The target is a DUF1465 family protein from Erythrobacteraceae, possibly a single domain of it.

Target sequence: MIASTAISQQIVEELYAEALLLADEARTAFDLSDAQDPVLEANEVRIAMSIEGLRTTTRVMNSLAWLLNQRAYFSGELSHEQLKKHGTLGEERPSDPRNMARLPLKVRSLIRDTERLHGRVARLDREQRSRDAANDDPVGSLQGRIADAFGAA

The binder is a 124-residue nanobody, numbered sequentially rather than by an antibody scheme.

Starting sequence: QVQLVESGGGLVQAGDSLTLSCAASGRTLSLISMGWFRQHPGKEREFVASIFLVLGFTYYADSVKGRFTISRDDVKNMVYLQMNSLKPEDTAVYYCAAQLGFSPEMTADEYDYWGQGTQVTVSS

Predicted complex (target, then binder):
């Protein structure tokens, strides 16, 4: 069953493709097959790489999980109730500026790209949750969106 | 709506190897990861290993790293746990689990579907 979409399927597919590319780049950059120990050595760069690698991997995987659940909803594999229950965007830790300052430019760029991806996914998640609230109380939600639009100006 | 069935458990001696299998059926396209937990009597289930199904990323508990290997067969919807150099401490009921989301905390609360479990007993 193809559900009527409040979130564009095209946008979800574009973000999913980007998330796959970023996940592959993170695998290459951070060697996700090994457990990283941030206290192995007193090398500030190795410690920063280990910490930010775990954060970056988590960030991308949480984004992928969210996007996969949206795709499953579009394909009819998940009901709307299942999506509300299981499709919550996982928490992630933002990059630490002190660690970022120690990392090579290419690695910092990758981390920033994953943060931008997560930010876009988080915005879609927030919009979906707002739409779910509007369906439960359409008059109250409309009044709030009007207030927010004028207040944000 | 996802069913998980474990197989391959049994009694082995310390140092032996054993392969556990987990067959997934039903609406499996929404699964993000699959993995293995184990439970000693009177204890909470503890994480053993997981695999992120889209890209094959693997994660292992420190206690099994280097001895256990998780893998998958997408055609058969199977996930395997190859257990080498088994120790008596590995004796537990092993559960296959599957996840609609992904959490780096790797706790049982983050998994949505569970098998019934298979006993692994490692004698001295």
């Amino acid at each position: 069953m193809i559900a009527s979409t409040a979130i564009s399927q095209q946008i979800v597919e574009e973000l999913y493709a980007e998330a796959l590319l970023l996940a592959d780049e993170a695998r290459t950059a951070f060697d996700l097959s090994d457990a990283q120990d941030p206290v192995l050595e007193a090398n500030e760069v190795r410690i920063a790489m280990s910490i930010e690698g775990l954060r970056t991997t988590t960030r991308v995987m949480n984004s992928l999980a969210w996007l996969l659940n949206q795709r499953a909803y579009f394909s009819g594999e998940l009901s709307h109730e299942q999506l509300k229950k299981h499709g919550t965007l996982g928490e992630e830790r933002p990059s630490d500026p002190r660690n970022m300052a120690r990392l090579p430019l290419k690695v910092r760029s990758l981390i920033r790209d994953t943060e931008r991806l997560h930010g876009r996914v988080a915005r879609l998640d927030r919009e979906q949750r707002s739409r779910d609230a509007a369906n439960d109380d359409p008059v109250g939600s409309l009044q709030g969106r009007i207030a927010d639009a004028f207040g944000a100006a | 709506q996802v069913q998980l069935v474990e197989s391959g458990g049994g009694l082995v001696q310390a140092g032996d190897s054993l392969t556990l299998s987990c067959a997934a059926s039903g609406r499996t396209l929404s699964l993000i990861s699959m993995g293995w937990f184990r439970q000693h009597p009177g204890k909470e289930r503890e994480f053993v290993a997981s695999i992120f199904l889209v890209l094959g990323f693997t994660y292992y508990a420190d206690s099994v790293k280097g001895r256990f290997t998780i893998s998958r067969d997408d055609v058969k919807n199977m996930v395997y746990l190859q257990m080498n150099s088994l120790k008596p401490e590995d004796t537990a009921v092993y559960y296959c689990a599957a996840q609609l989301g992904f959490s780096p905390e790797m706790t049982a609360d983050e998994y949505d579907y569970w098998g019934q479990g298979t006993q692994v007993t490692v004698s001295s």

The site is mostly helical, with hydrophobic target residues such as Met61, Leu64 and Leu68 bordered by polar ones and by a loop from Gly76 to Leu78. All structures and binding changes here are computed, and none has been confirmed by measurement. Each round makes one substitution in the running best, initially the starting design.

Round 1. The binder's Phe57, in CDR2, rests against the target's Arg27 and Met61. What is the expected binding outcome of Phe57→Asp?

Result: Probably diminished binding, and no reliable pose emerges. A short, charged side chain likely cannot replace the ring's nonpolar contact, even with an arginine nearby.

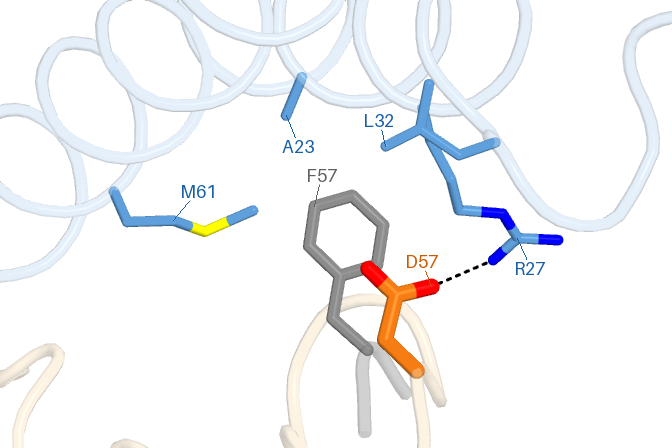
Phe57→Asp near the target's Arg27 and Met61, with the old side chain gray, the new one orange and target residues blue. Each close-up shows one of several predicted models, with close polar atoms joined by dashes; a bond that most other predictions lack is treated as absent in the text.

Round 2. The binder's Phe102, in CDR3, also lies against the target's Met61. Does Phe102→Asn weaken or strengthen the predicted association?

Result: It weakens it, leaving the binder's placement uncertain. A small polar amide is presumably a poor partner for methionine.

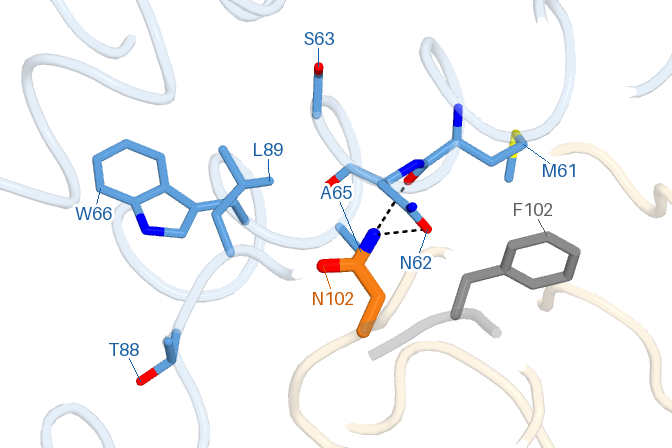
Phe102→Asn near the target's Met61, Asn62 and Ala65.

Round 3. The binder's Leu55, in CDR2, touches the target's Ala23 and Leu64, and its backbone hydrogen-bonds to the target's Arg27. If built, would Leu55→Ile be expected to beat the running best?

Result: Probably not; they'd be about even. Isoleucine keeps Ala23 and the hydrogen bond but loses Leu64, while contacts elsewhere shift both ways. The similar side chains seem interchangeable, and leucine stays.

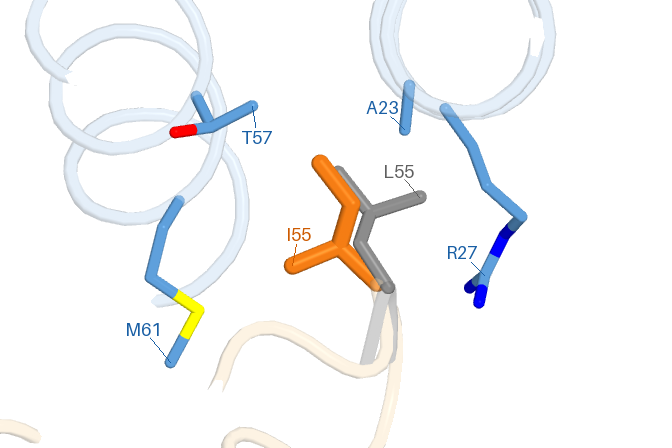
Leu55→Ile near the target's Ala23, Arg27 and Met61, with the old binder laid onto the new pose.

Round 4. The binder's Leu100, in CDR3, contacts the target's His86 and makes a backbone hydrogen bond to its Asn69. What is the predicted outcome of Leu100→Tyr?

Result: A large improvement, and Tyr100 joins the running best. It keeps both interactions and also reaches the target's Leu78, suggesting that the longer, flat side chain bridges His86 and the loop.

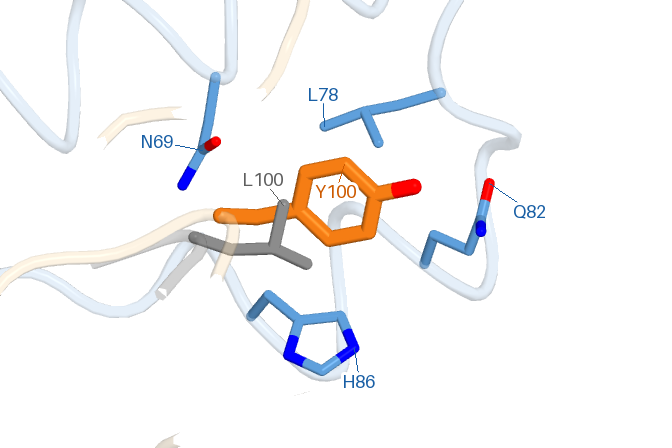
Leu100→Tyr near the target's Asn69, Leu78 and His86.

Round 5. The binder's Tyr111, in CDR3, has no consistent contact with the target. Would Tyr111→Val hurt the modelled grip?

Result: No, it would improve it, and Val111 is carried forward. Valine makes no consistent contact either, so the contacts do not explain the gain.

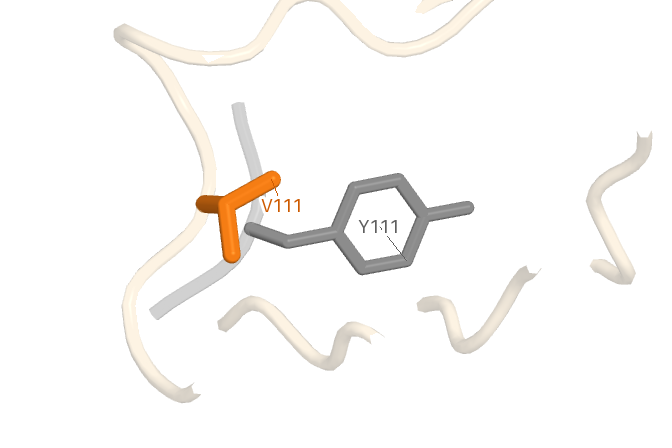
Tyr111→Val, with no target residue close enough to be drawn.

Round 6. The binder's Leu55 now touches the target's Leu20 and Leu64, still with its backbone bond to Arg27. Is predicted binding lower or higher after Leu55→Met?

Result: Higher, so Met55 is kept. It retains Leu20 and the hydrogen bond, trading Leu64 for the target's Ala23 and Met61. A flexible, unbranched chain may settle better between these helical residues.

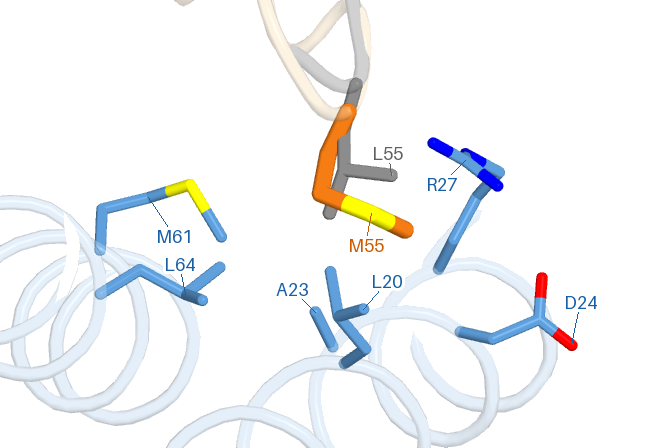
Leu55→Met near the target's Leu20, Ala23 and Met61.

Round 7. The binder's Phe52, in CDR2, sits on the target's Met61, Leu64, Ala65 and Leu68. What binding outcome is expected of Phe52→Tyr?

Result: Probably much diminished binding. Tyrosine hydrogen-bonds to the backbone of Met61 and Ala65 but no longer packs against Ala65 or Leu68, and the binder's Met55 loses Leu20. Accommodating the hydroxyl apparently costs more than the new bonds return.

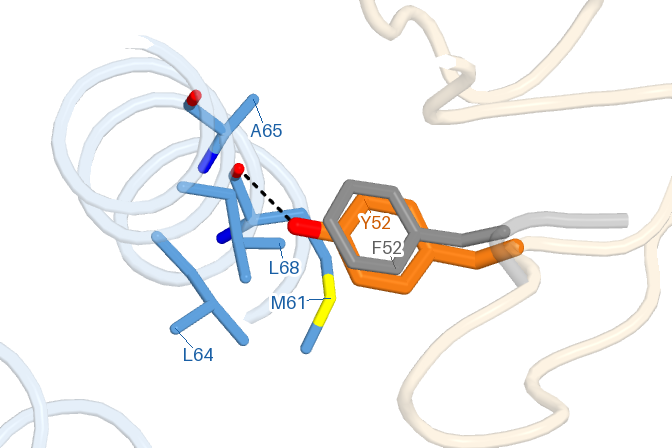
Phe52→Tyr near the target's Met61, Leu64, Ala65 and Leu68.

Round 8. The binder's Met55 nestles against the target's Leu20, Ala23 and Met61. Does Met55→Trp weaken or strengthen the predicted association?

Result: It weakens it greatly. Tryptophan adds the target's Ala26, Thr57 and Val60 and a hydrogen bond to Ala23's backbone, but loses Leu20. The binder's Phe52, Phe57 and Phe102 each give up a contact, so the bulky ring may disturb the surrounding fit.

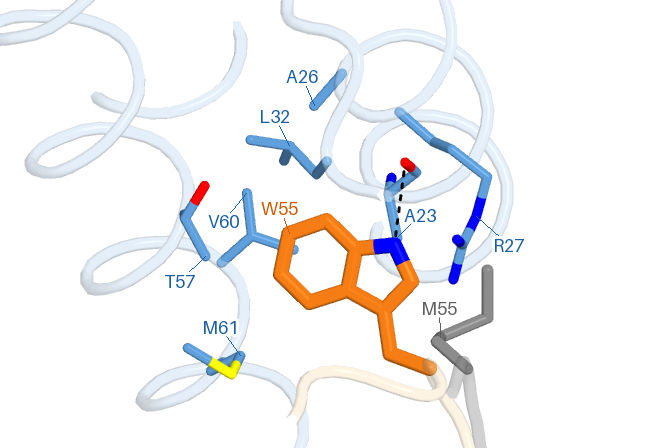
Met55→Trp near the target's Ala23, Ala26, Thr57, Val60 and Met61.

Round 9. The binder's Phe52 covers the target's patch of Met61, Leu64, Ala65 and Leu68. If built, would Phe52→Ile be expected to beat the running best?

Result: Probably not; it would fall far short, and no dependable pose is found. Hydrophobicity alone seems insufficient without the ring's breadth.

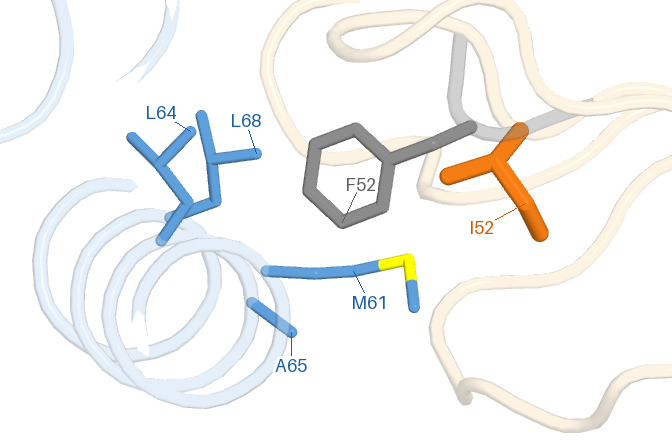
Phe52→Ile near the target's Met61, Leu64, Ala65 and Leu68.

Round 10. The binder's Phe102 now touches the target's Met61 and Asn62. What is the predicted outcome of Phe102→Tyr?

Result: A large reduction. Tyrosine keeps Met61 but swaps Asn62 for Ala65, while the binder's Phe52 loses Leu68 and Met55 loses Leu20. As with asparagine, a polar group seems ill suited to this spot.

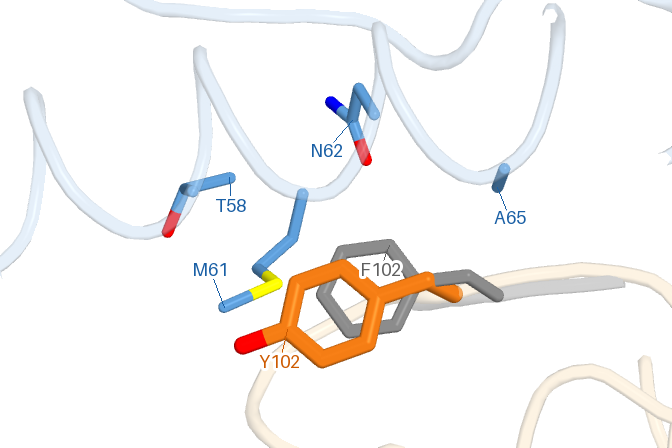
Phe102→Tyr near the target's Met61, Asn62 and Ala65.

Round 11. The binder's Phe52 spans the target's helix from Met61 to Leu68. Would Phe52→His hurt the modelled grip?

Result: Yes, severely, and the pose becomes uncertain. Histidine is flat but smaller and more polar. Together with tyrosine and isoleucine, it suggests that this patch needs a ring both broad and nonpolar.

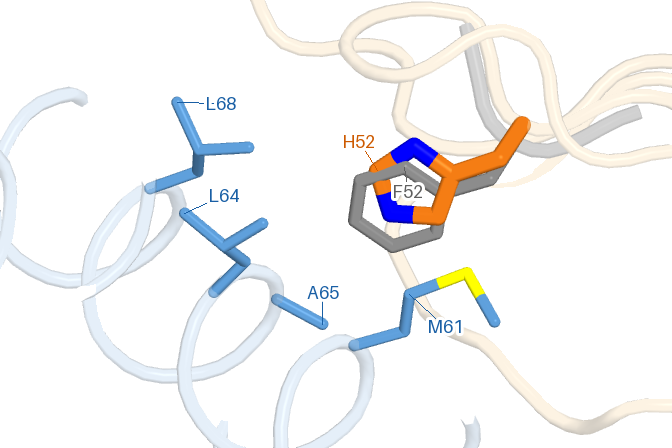
Phe52→His near the target's Met61, Leu64, Ala65 and Leu68.

Round 12. The binder's Met55 lies among the target's Leu20, Ala23 and Met61. Is predicted binding lower or higher after Met55→Tyr?

Result: Much lower. Tyrosine gains hydrogen bonds to the target's Asp24 and the backbone of Leu20, and the binder's Asp112 forms a salt bridge with the target's Lys85. Yet tyrosine leaves Met61, and Phe52 slips off Ala65 and Leu68. Like tryptophan, it seems to make contacts at its neighbor's expense.

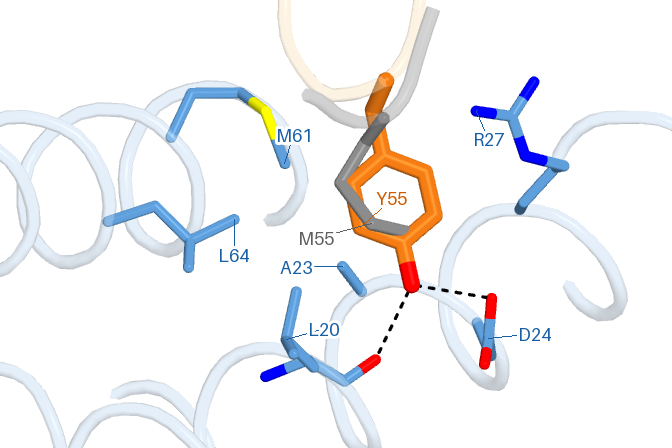
Met55→Tyr near the target's Leu20, Ala23, Asp24 and Arg27.

Round 13. The binder's Phe57 now leans on the target's Arg27, Thr57 and Met61. What binding outcome is expected of Phe57→Ala?

Result: Probably diminished binding. Alanine reaches only Met61, the binder's Phe52 loses Leu68, and Met55 loses Leu20 and its backbone bond. Since neutral alanine falls short as aspartate did, the missing ring is the likely common cause.

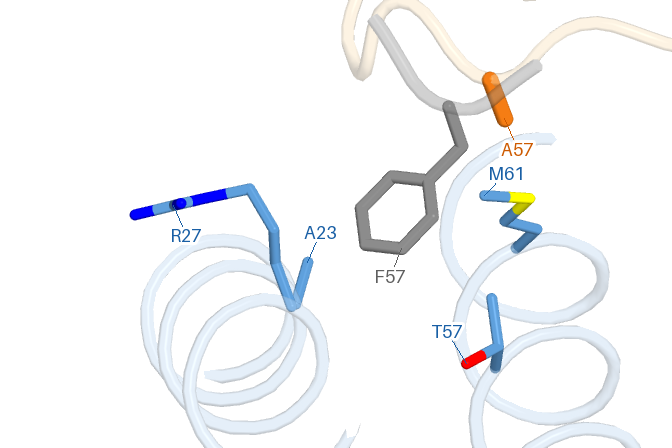
Phe57→Ala near the target's Arg27, Thr57 and Met61.

Round 14. The binder's Ile32, in CDR1, fits against the target's Ala65 and Leu68. Does Ile32→Tyr weaken or strengthen the predicted association?

Result: It weakens it sharply, with no trustworthy pose. There may be too little room against the helix for a long ring.

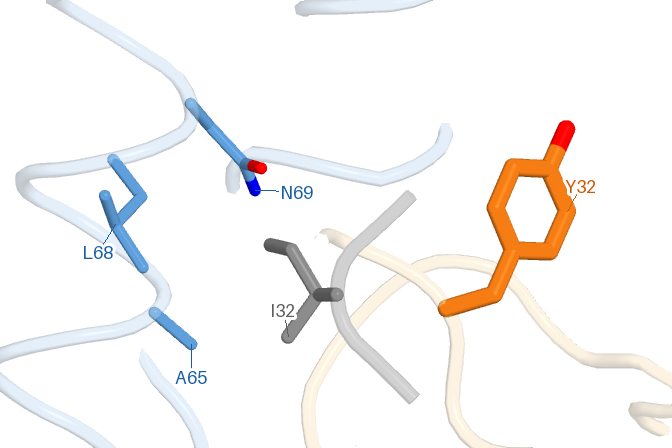
Ile32→Tyr near the target's Ala65, Leu68 and Asn69.

Round 15. The binder's Tyr100 contacts the target's Leu78 and His86, with a backbone bond to Asn69. If built, would Tyr100→Gln be expected to beat the running best?

Result: Probably not; it would fall short. Glutamine keeps His86 and the bond but, like the original leucine, misses Leu78, and the binder's Phe52 loses Ala65. This supports the idea that tyrosine's reach to the loop matters.

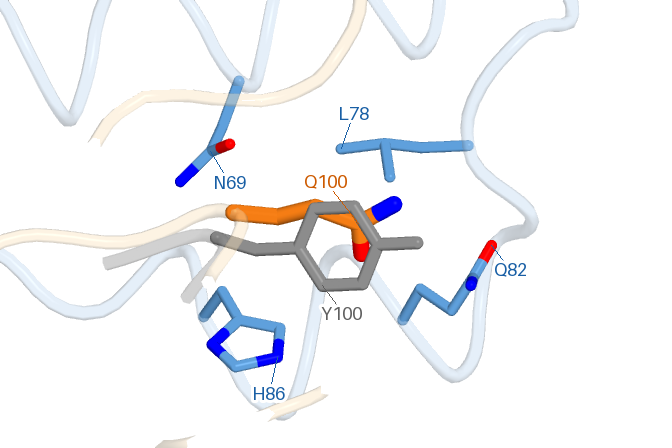
Tyr100→Gln near the target's Asn69, Leu78 and His86.

Round 16. The binder's Gly56, in CDR2, only grazes the target's Arg27. What is the predicted outcome of Gly56→Asp?

Result: A large reduction. Aspartate finds no lasting target contact, while the binder's Phe52 loses Ala65 and Leu68 and Met55 loses Leu20. Glycine may permit a backbone turn that positions these residues.

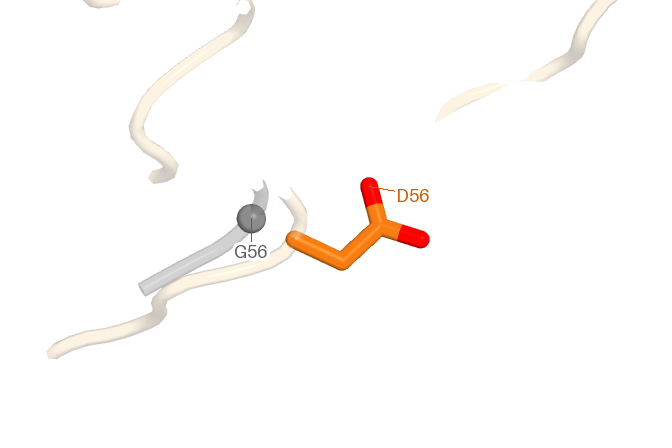
Gly56→Asp, with no target residue close enough to be drawn.

Round 17. The binder's Met55 touches the target's Leu20, Ala23 and Met61 and bonds to Arg27 through its backbone. Would Met55→Pro hurt the modelled grip?

Result: Yes, greatly. The bond survives, but proline packs only against Leu64. The binder's Val54 also loses Leu68, and Tyr100 loses its bond to Asn69. Proline is probably too short and rigid to stand in for methionine.

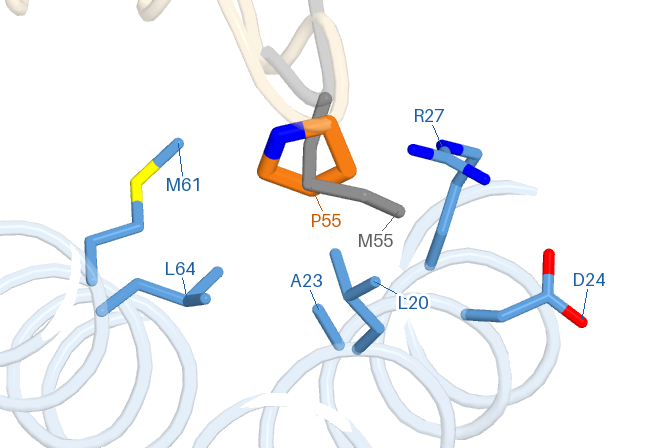
Met55→Pro near the target's Leu20, Ala23, Arg27 and Leu64.

Round 18. The binder's Asp112, in CDR3, now just brushes the target's His86. Is predicted binding lower or higher after Asp112→Ser?

Result: Neither; essentially the same, so aspartate stays. Serine's contact is equally faint, suggesting that the charge contributes little here.

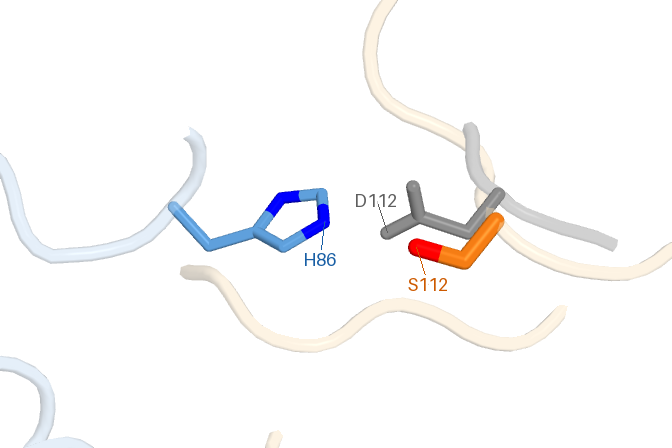
Asp112→Ser near the target's His86.

The best design overall carries Leu55→Met + Leu100→Tyr + Tyr111→Val. It is predicted to bind far better than the start, with a confidently modelled interface.

Final sequence: QVQLVESGGGLVQAGDSLTLSCAASGRTLSLISMGWFRQHPGKEREFVASIFLVMGFTYYADSVKGRFTISRDDVKNMVYLQMNSLKPEDTAVYYCAAQYGFSPEMTADEVDYWGQGTQVTVSS

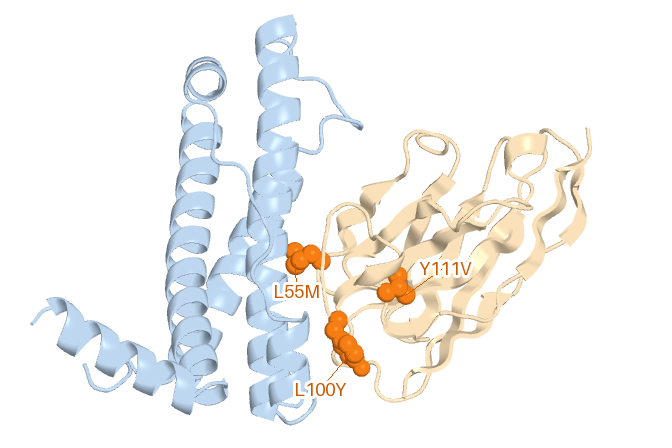
The final complex, with the target pale blue, the binder pale orange and side chains that differ from the start as orange spheres.

The predictions favor a binder that covers the target's Met61, Leu64, Ala65 and Leu68 with closely fitted nonpolar side chains. On the binder, that means phenylalanine at 52, 57 and 102, a compact isoleucine at 32, and a flexible methionine at 55 reaching toward the target's Leu20 and Ala23. They also favor tyrosine at 100 to span the target's Leu78 and His86, glycine at 56 and, for reasons the contacts leave open, valine at 111. Position 112 tolerates serine.

The predictions disfavor smaller or more polar replacements for those phenylalanines, even tyrosine at 52 or 102, as well as tyrosine at 32, aspartate at 56, and aromatic rings or proline at 55. In these models, extra hydrogen bonds do not make up for disturbed hydrophobic packing.